Substitutions in a nanobody against an archaeal HTH protein

The target was the HTH iclR-type domain-containing protein of Staphylothermus marinus, possibly a single domain of it.

Target sequence: MNGSKVSVTIDLELLALRLKNKGKKFIKIDELAYELATTPRSAGRILVSLAKLGYVSRWSSRVYLVHGEKL

Starting nanobody, numbered sequentially along the chain: QVQLQESGGGTVQPGGSLKLSCSAAPELMSRINSMGWFRQAPGQEREFVAGINIRSGTTYYADSVKGRFTISRDNAMNAVYLQMNSVKAEDTAVYYCAALVIDPSRKYGETETYWGQGTQVTVSS

Co-folded model of the target and the binder:
Amino acid sequence: MNGSKVSVTIDLELLALRLKNKGKKFIKIDELAYELATTPRSAGRILVSLAKLGYVSRWSSRVYLVHGEKL
Amino acid sequence: QVQLQESGGGTVQPGGSLKLSCSAAPELMSRINSMGWFRQAPGQEREFVAGINIRSGTTYYADSVKGRFTISRDNAMNAVYLQMNSVKAEDTAVYYCAALVIDPSRKYGETETYWGQGTQVTVSS
Repeated sequence: MNGSKVSVTIDLELLALRLKNKGKKFIKIDELAYELATTPRSAGRILVSLAKLGYVSRWSSRVYLVHGEKL
Repeated sequence: QVQLQESGGGTVQPGGSLKLSCSAAPELMSRINSMGWFRQAPGQEREFVAGINIRSGTTYYADSVKGRFTISRDNAMNAVYLQMNSVKAEDTAVYYCAALVIDPSRKYGETETYWGQGTQVTVSS
């Protein structure tokens, strides 16, 4: 157990709803990593998973479009 | 043949204005979800500037350009424009038009992004 870190499970549907409700139109990998207090690699994996569910679409290597409605 | 064609780049004084244009080939235009602009200064990563959803007209901007830049669309001309006002030295970059294509048959988060060749914008005294 790391003294300054904990492991969490991310609810992708709740995360997507939060991004939509905040009026987020796009999200960058580094911004998501900062918001979730995690690494860019982990944030990228989260964004890939959100994209597979239709909540975001990859626009460039580091930028994802946030959909107002699930694809 | 090029899929996206930019124009309008050049040199502009700080506080000035410049308008960039990007036209999409007609066969690409029917597949586009969103169009927008990215920019890249030397030694920097390509950064998002502004975008517009082609169907809804919803616009979105990076924080660094909000209130100074306006993205718009001309459906008749298959084109998008970036009106750059109150330009700053930090806006100096190569500006790339980008088109996001989302194929509904490719359900698993796959997209295709088309890029223009870029147009130089230089803000200098």

All structures and binding effects described here were predicted by computation, and none was measured.

The first candidate, Thr58Asp + Leu100Asp, came out far behind its parent, the starting nanobody, in the prediction. Thr58 in CDR2 had rested against the target's Lys25, and Leu100 in CDR3 against its Trp59 and Leu65. The candidate could not be placed reliably on the target. Burying a carboxylate against nonpolar side chains is costly, which made Asp100 a suspect, though either change could have contributed.

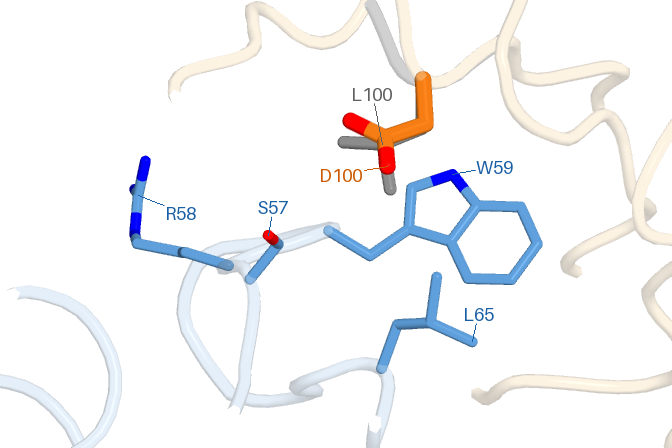
Leu100Asp overlaid on the parent's pose near target Trp59 and Leu65, with the old side chain gray, the new one orange and the target's residues blue. Dashes in these pictures mark polar contacts in a single prediction; a bond that most other predictions lack is treated as absent in the text.

Leu100Ser alone also came out behind, with no dependable binding pose. Serine is small and polar, so it probably could not replace leucine's hydrophobic contact with target Trp59 and Leu65.

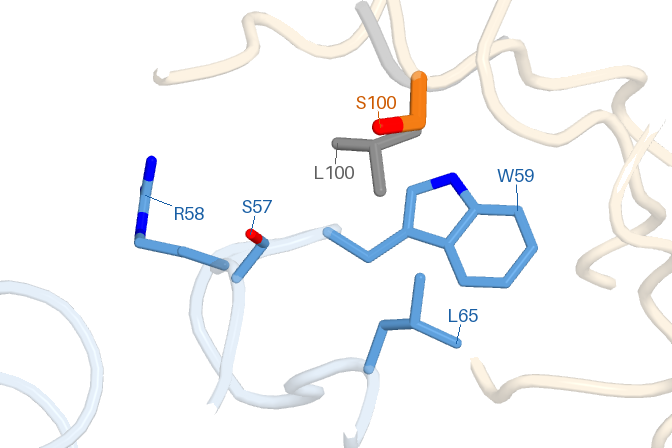
Leu100Ser overlaid on the parent's pose near target Trp59 and Leu65.

The prediction put Gly51Ala + Lys107Asn behind the parent. Gly51 in CDR2 had only grazed target Trp59, as Lys107 in CDR3 had target Lys52. The new pose was uncertain, and such faint contacts did not show which substitution mattered.

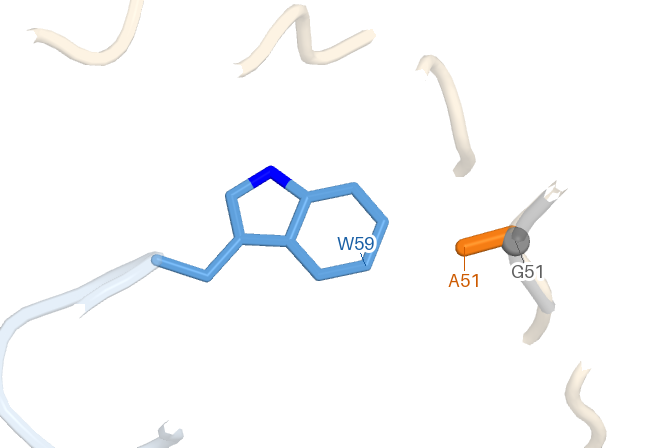
Gly51Ala overlaid on the parent's pose near target Trp59.

Tyr108Gly came out ahead in the prediction and became the parent. This CDR3 position had only marginal contact with target Ala51 and Lys52 both before and after, so the contacts did not explain the gain. Glycine may have let the loop adopt a more suitable backbone shape.

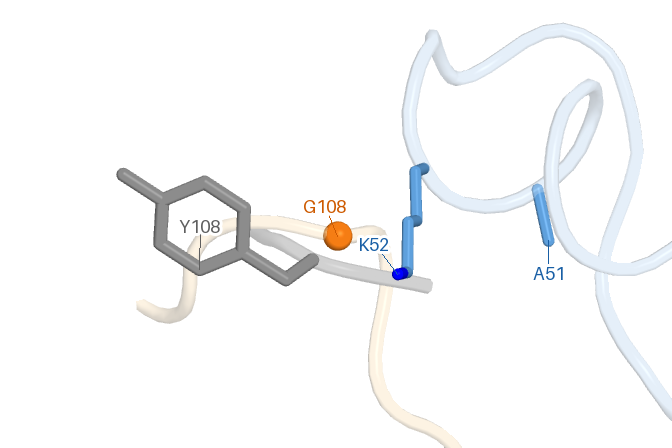
Tyr108Gly beside target Ala51 and Lys52.

With Gly108Trp, the candidate fell behind the new parent. The light contact with target Ala51 and Lys52 gave way to an unreliable pose. Since glycine outperformed both tyrosine and tryptophan, this spot seemed to favor flexibility or smallness over an aromatic ring.

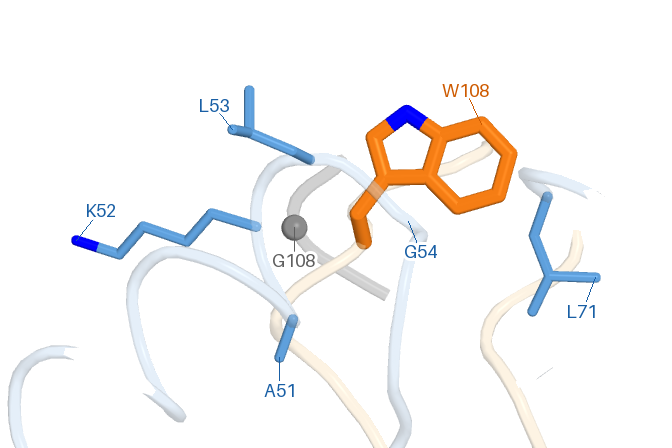
Gly108Trp beside target Ala51, Lys52, Leu53, Gly54 and Leu71.

Met35Val, in CDR1, came out behind in the prediction. Both side chains lay at the fringe of target Trp59, but contacts shifted elsewhere. The binder's Ala98, Leu100 and Thr113 gained contacts, while its framework Phe48 lost target Trp59 and Val63, and its Thr58 lost target Lys25. The effect was probably indirect, through the seating of the nanobody.

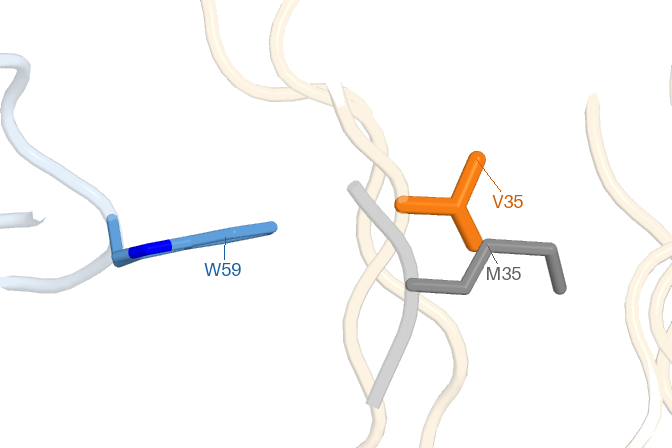
Met35Val near target Trp59.

Gly36Leu landed far behind the parent. Gly36 in CDR1 had just brushed target Trp59, and with leucine there no credible pose emerged. A glycine can matter for the space it leaves, and a side chain may have crowded the tryptophan or neighboring binder residues.

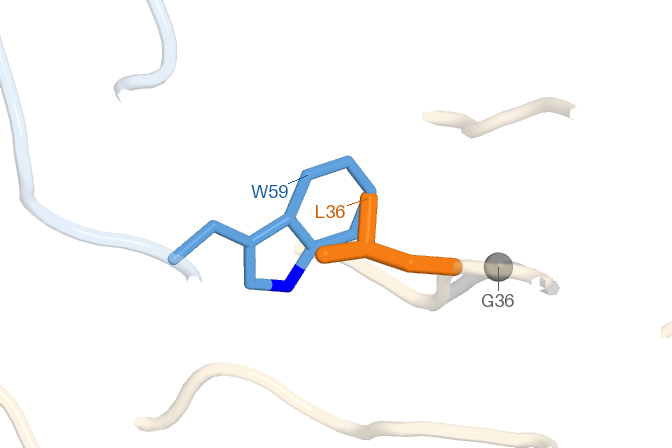
Gly36Leu overlaid on the parent's pose near target Trp59.

Next, Tyr60Glu came out behind in the prediction. The CDR2 tyrosine had lain against target Lys25 and Leu65, whereas glutamate met Lys24 and Phe26. The binder's Phe48, Ile102 and Trp115 also lost contacts, although its Ala98 reached target Trp59. A negative charge near lysines apparently did not make up for a ring that could cover nonpolar surface.

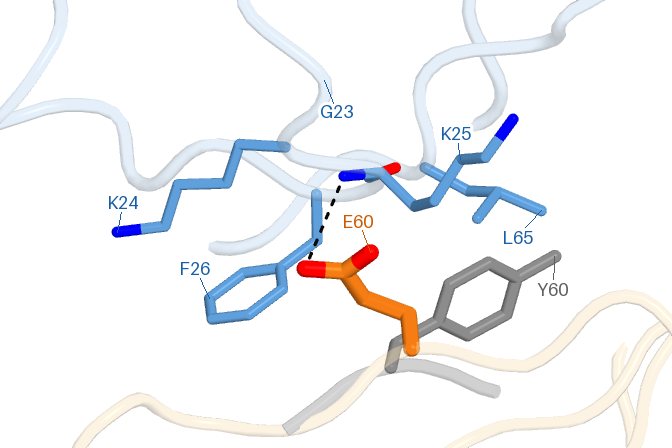
Tyr60Glu among target Lys24, Lys25, Phe26 and Leu65.

Ala99Phe left the candidate far behind, without a trustworthy pose. Ala99 in CDR3 had made only glancing contact with target Trp59, so lost contacts offered little explanation. The large ring may have disturbed the nanobody's own packing at the base of the loop.

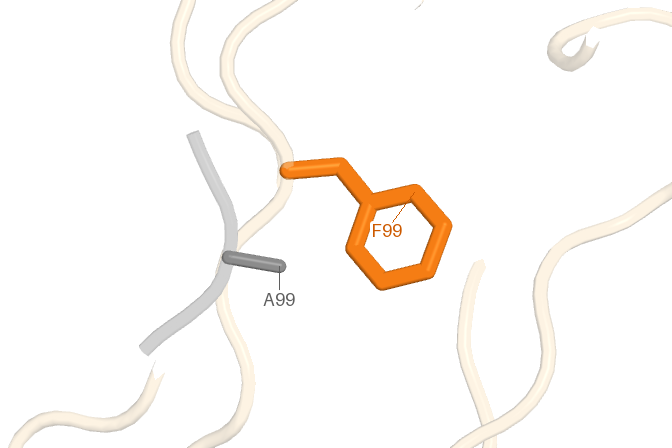
Ala99Phe, with no target residue close enough to be drawn.

In the prediction, Gly109Phe trailed the parent. The CDR3 glycine had skimmed target Ala51 and Ser57, while phenylalanine settled against Leu53, Gly54 and Leu71. However, the binder's Leu100 lost target Leu65, suggesting that new contact at the edge came at the expense of the central hydrophobic patch.

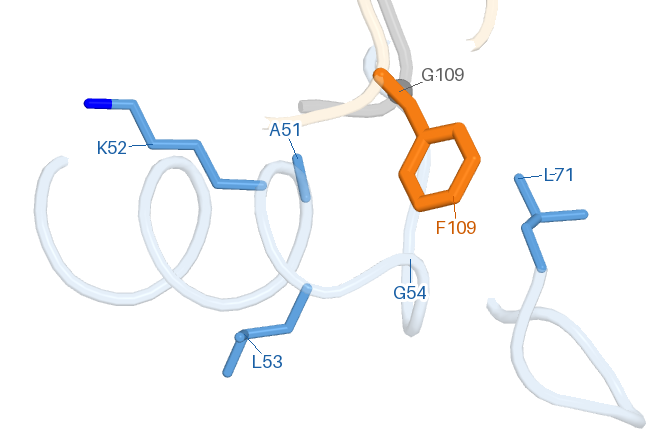
Gly109Phe beside target Leu53, Gly54 and Leu71.

Ile102His came out far behind in the prediction. Ile102 in CDR3 had leaned on target Ser57 and Leu71, and the histidine candidate had no well-defined pose. A flat, polar ring was probably a poor replacement for a branched aliphatic side chain there.

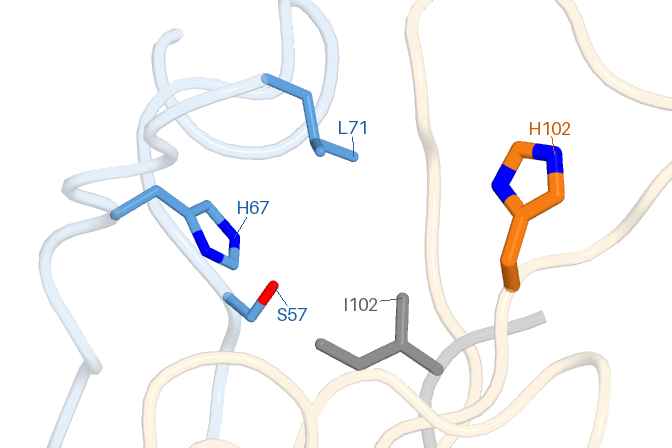
Ile102His near target Ser57, His67 and Leu71.

The pair Met35Phe + Gly109Thr finished behind the parent. Position 35 stayed marginal to target Trp59, while Thr109 pressed against target Ala51 and Lys52. The binder's Ala98 reached target Trp59, and its Lys107 hydrogen-bonded to the backbone of target Leu71. Yet framework Phe38 lost target Ser60, and Phe48 lost target Trp59 and Val63. Weaker framework packing may have outweighed the gains, though neither substitution could be singled out.

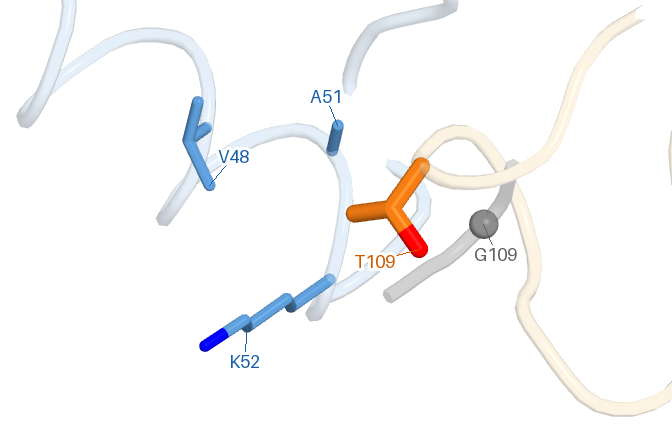
Gly109Thr near target Val48, Ala51 and Lys52, with the old binder overlaid on the new pose.

Ser34His + Thr111Ser came out far ahead in the prediction and became the parent, with Gly108 retained. In CDR1, Ser34 had contacted target Trp59, and histidine reached Leu65 as well. In CDR3, Ser111 gave up threonine's packing against target Ser57 but kept the hydrogen bond to the backbone of Arg58. The binder's Thr113 gained packing against target Trp59, while its Thr58 and Ile102 drew away from target Lys25 and Leu71, respectively. Fuller coverage of the Trp59 and Leu65 patch was a plausible cause, but the credit belonged to the pair.

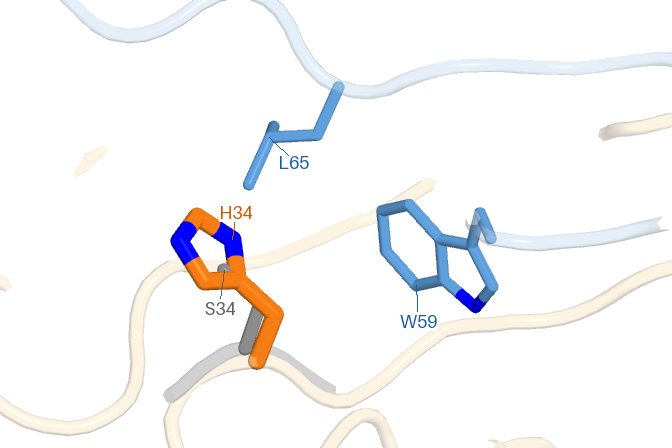
Ser34His against target Trp59 and Leu65.

His34Thr + Ala98Pro came out far behind this parent. Threonine still touched target Trp59 and Leu65, and position 98 in CDR3 remained peripheral to Trp59. The binder's Ile102 regained target Leu71, but its Phe48 lost target Val63 and its Leu100 lost target Leu65. Proline may have distorted the strand entering CDR3, or threonine may have covered the patch less well.

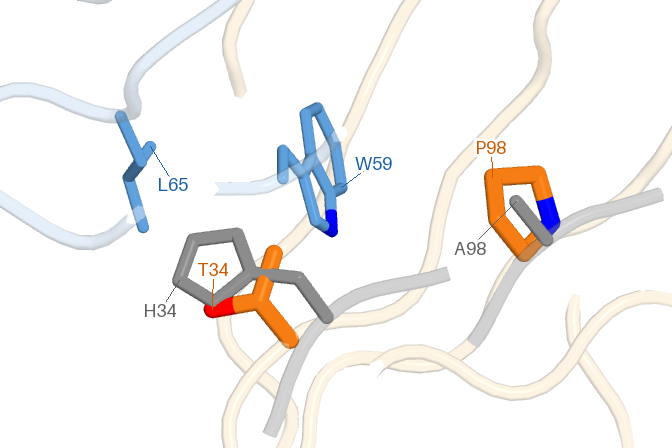
His34Thr + Ala98Pro near target Trp59 and Leu65.

The prediction placed Gly36Phe far behind, and its pose was unresolved. As with leucine, the likely trouble was bulk where glycine had left room near target Trp59.

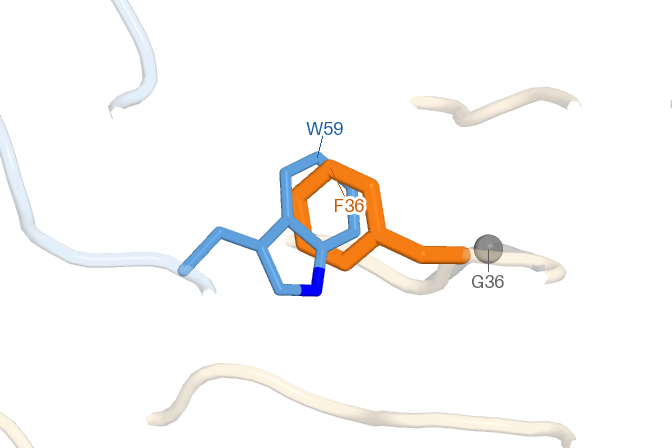
Gly36Phe overlaid on the parent's pose near target Trp59.

Thr58Val + Leu100Asp likewise came out far behind, with no reliable placement. Thr58 had only skirted target Lys25 in this parent, whereas Leu100 still lay against target Trp59 and Leu65. Together with the serine result, this pointed toward the loss of leucine, although aspartate was never tested alone.

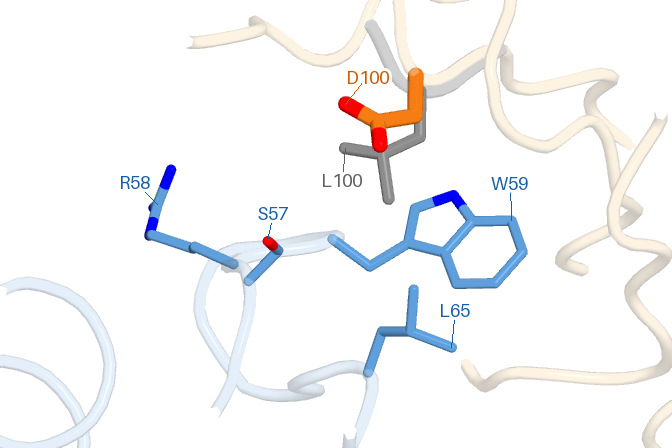
Leu100Asp overlaid on the parent's pose near target Trp59 and Leu65.

Gly36Ile fell far behind in the prediction and gave no convincing pose. Leucine, phenylalanine and isoleucine differ in shape, so their shared result suggested that size itself was the problem in this space near target Trp59.

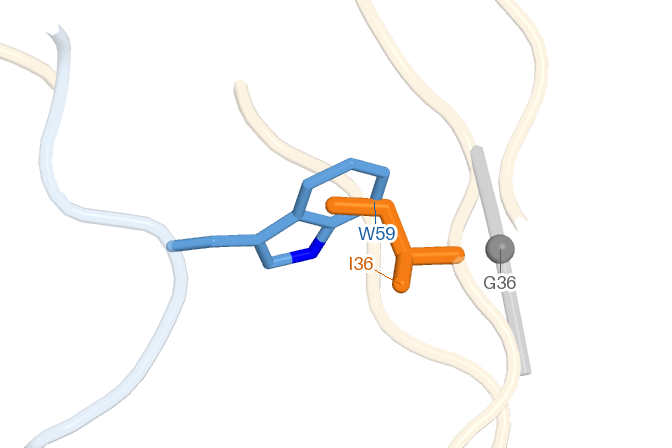
Gly36Ile overlaid on the parent's pose near target Trp59.

The best design overall carried Ser34His + Tyr108Gly + Thr111Ser. It came out far ahead of the starting nanobody in the prediction, with a modelled interface of moderate confidence.

Final sequence: QVQLQESGGGTVQPGGSLKLSCSAAPELMSRINHMGWFRQAPGQEREFVAGINIRSGTTYYADSVKGRFTISRDNAMNAVYLQMNSVKAEDTAVYYCAALVIDPSRKGGESETYWGQGTQVTVSS

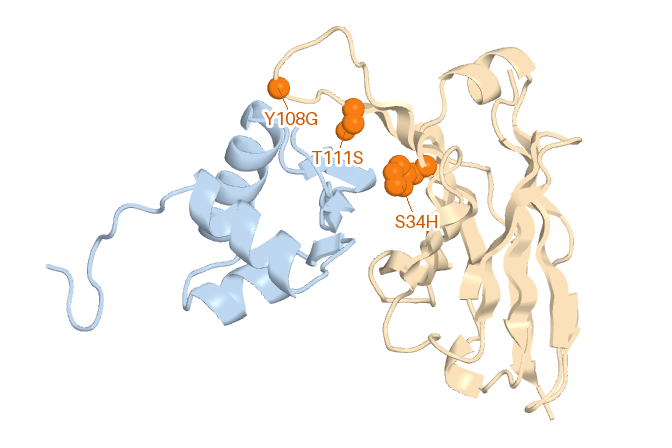
The final complex, with the target pale blue, the binder pale orange and the side chains that differ from the start shown as orange spheres.

The predictions favored a binder that enclosed target Trp59 and its nonpolar neighbors Phe26, Val63 and Leu65. The binder's His34, Phe38, Phe48, Tyr60 and Leu100 supplied that cover. Substitutions supported keeping a ring at 60 and aliphatic side chains at 100 and at 102, which met target Ser57. Small hydroxyl-bearing residues, Ser111 and Thr113, hydrogen-bonded to the backbone of target Arg58 and Trp59, and binder Gly108 made a backbone-to-backbone hydrogen bond with target Lys52. The binder's Glu45 formed a salt bridge with target Arg62 and its Trp115 rested against target Ser60, although these two positions, like 38, 48 and 113, were never varied.

The predictions also favored leaving room, with glycine at binder positions 36, 108 and 109 and alanine at 99, and keeping Met35. They disfavored bulk at those small positions, polar replacements for Leu100 or Ile102, glutamate at 60, and added contacts that came with looser packing around target Trp59, Val63 and Leu65.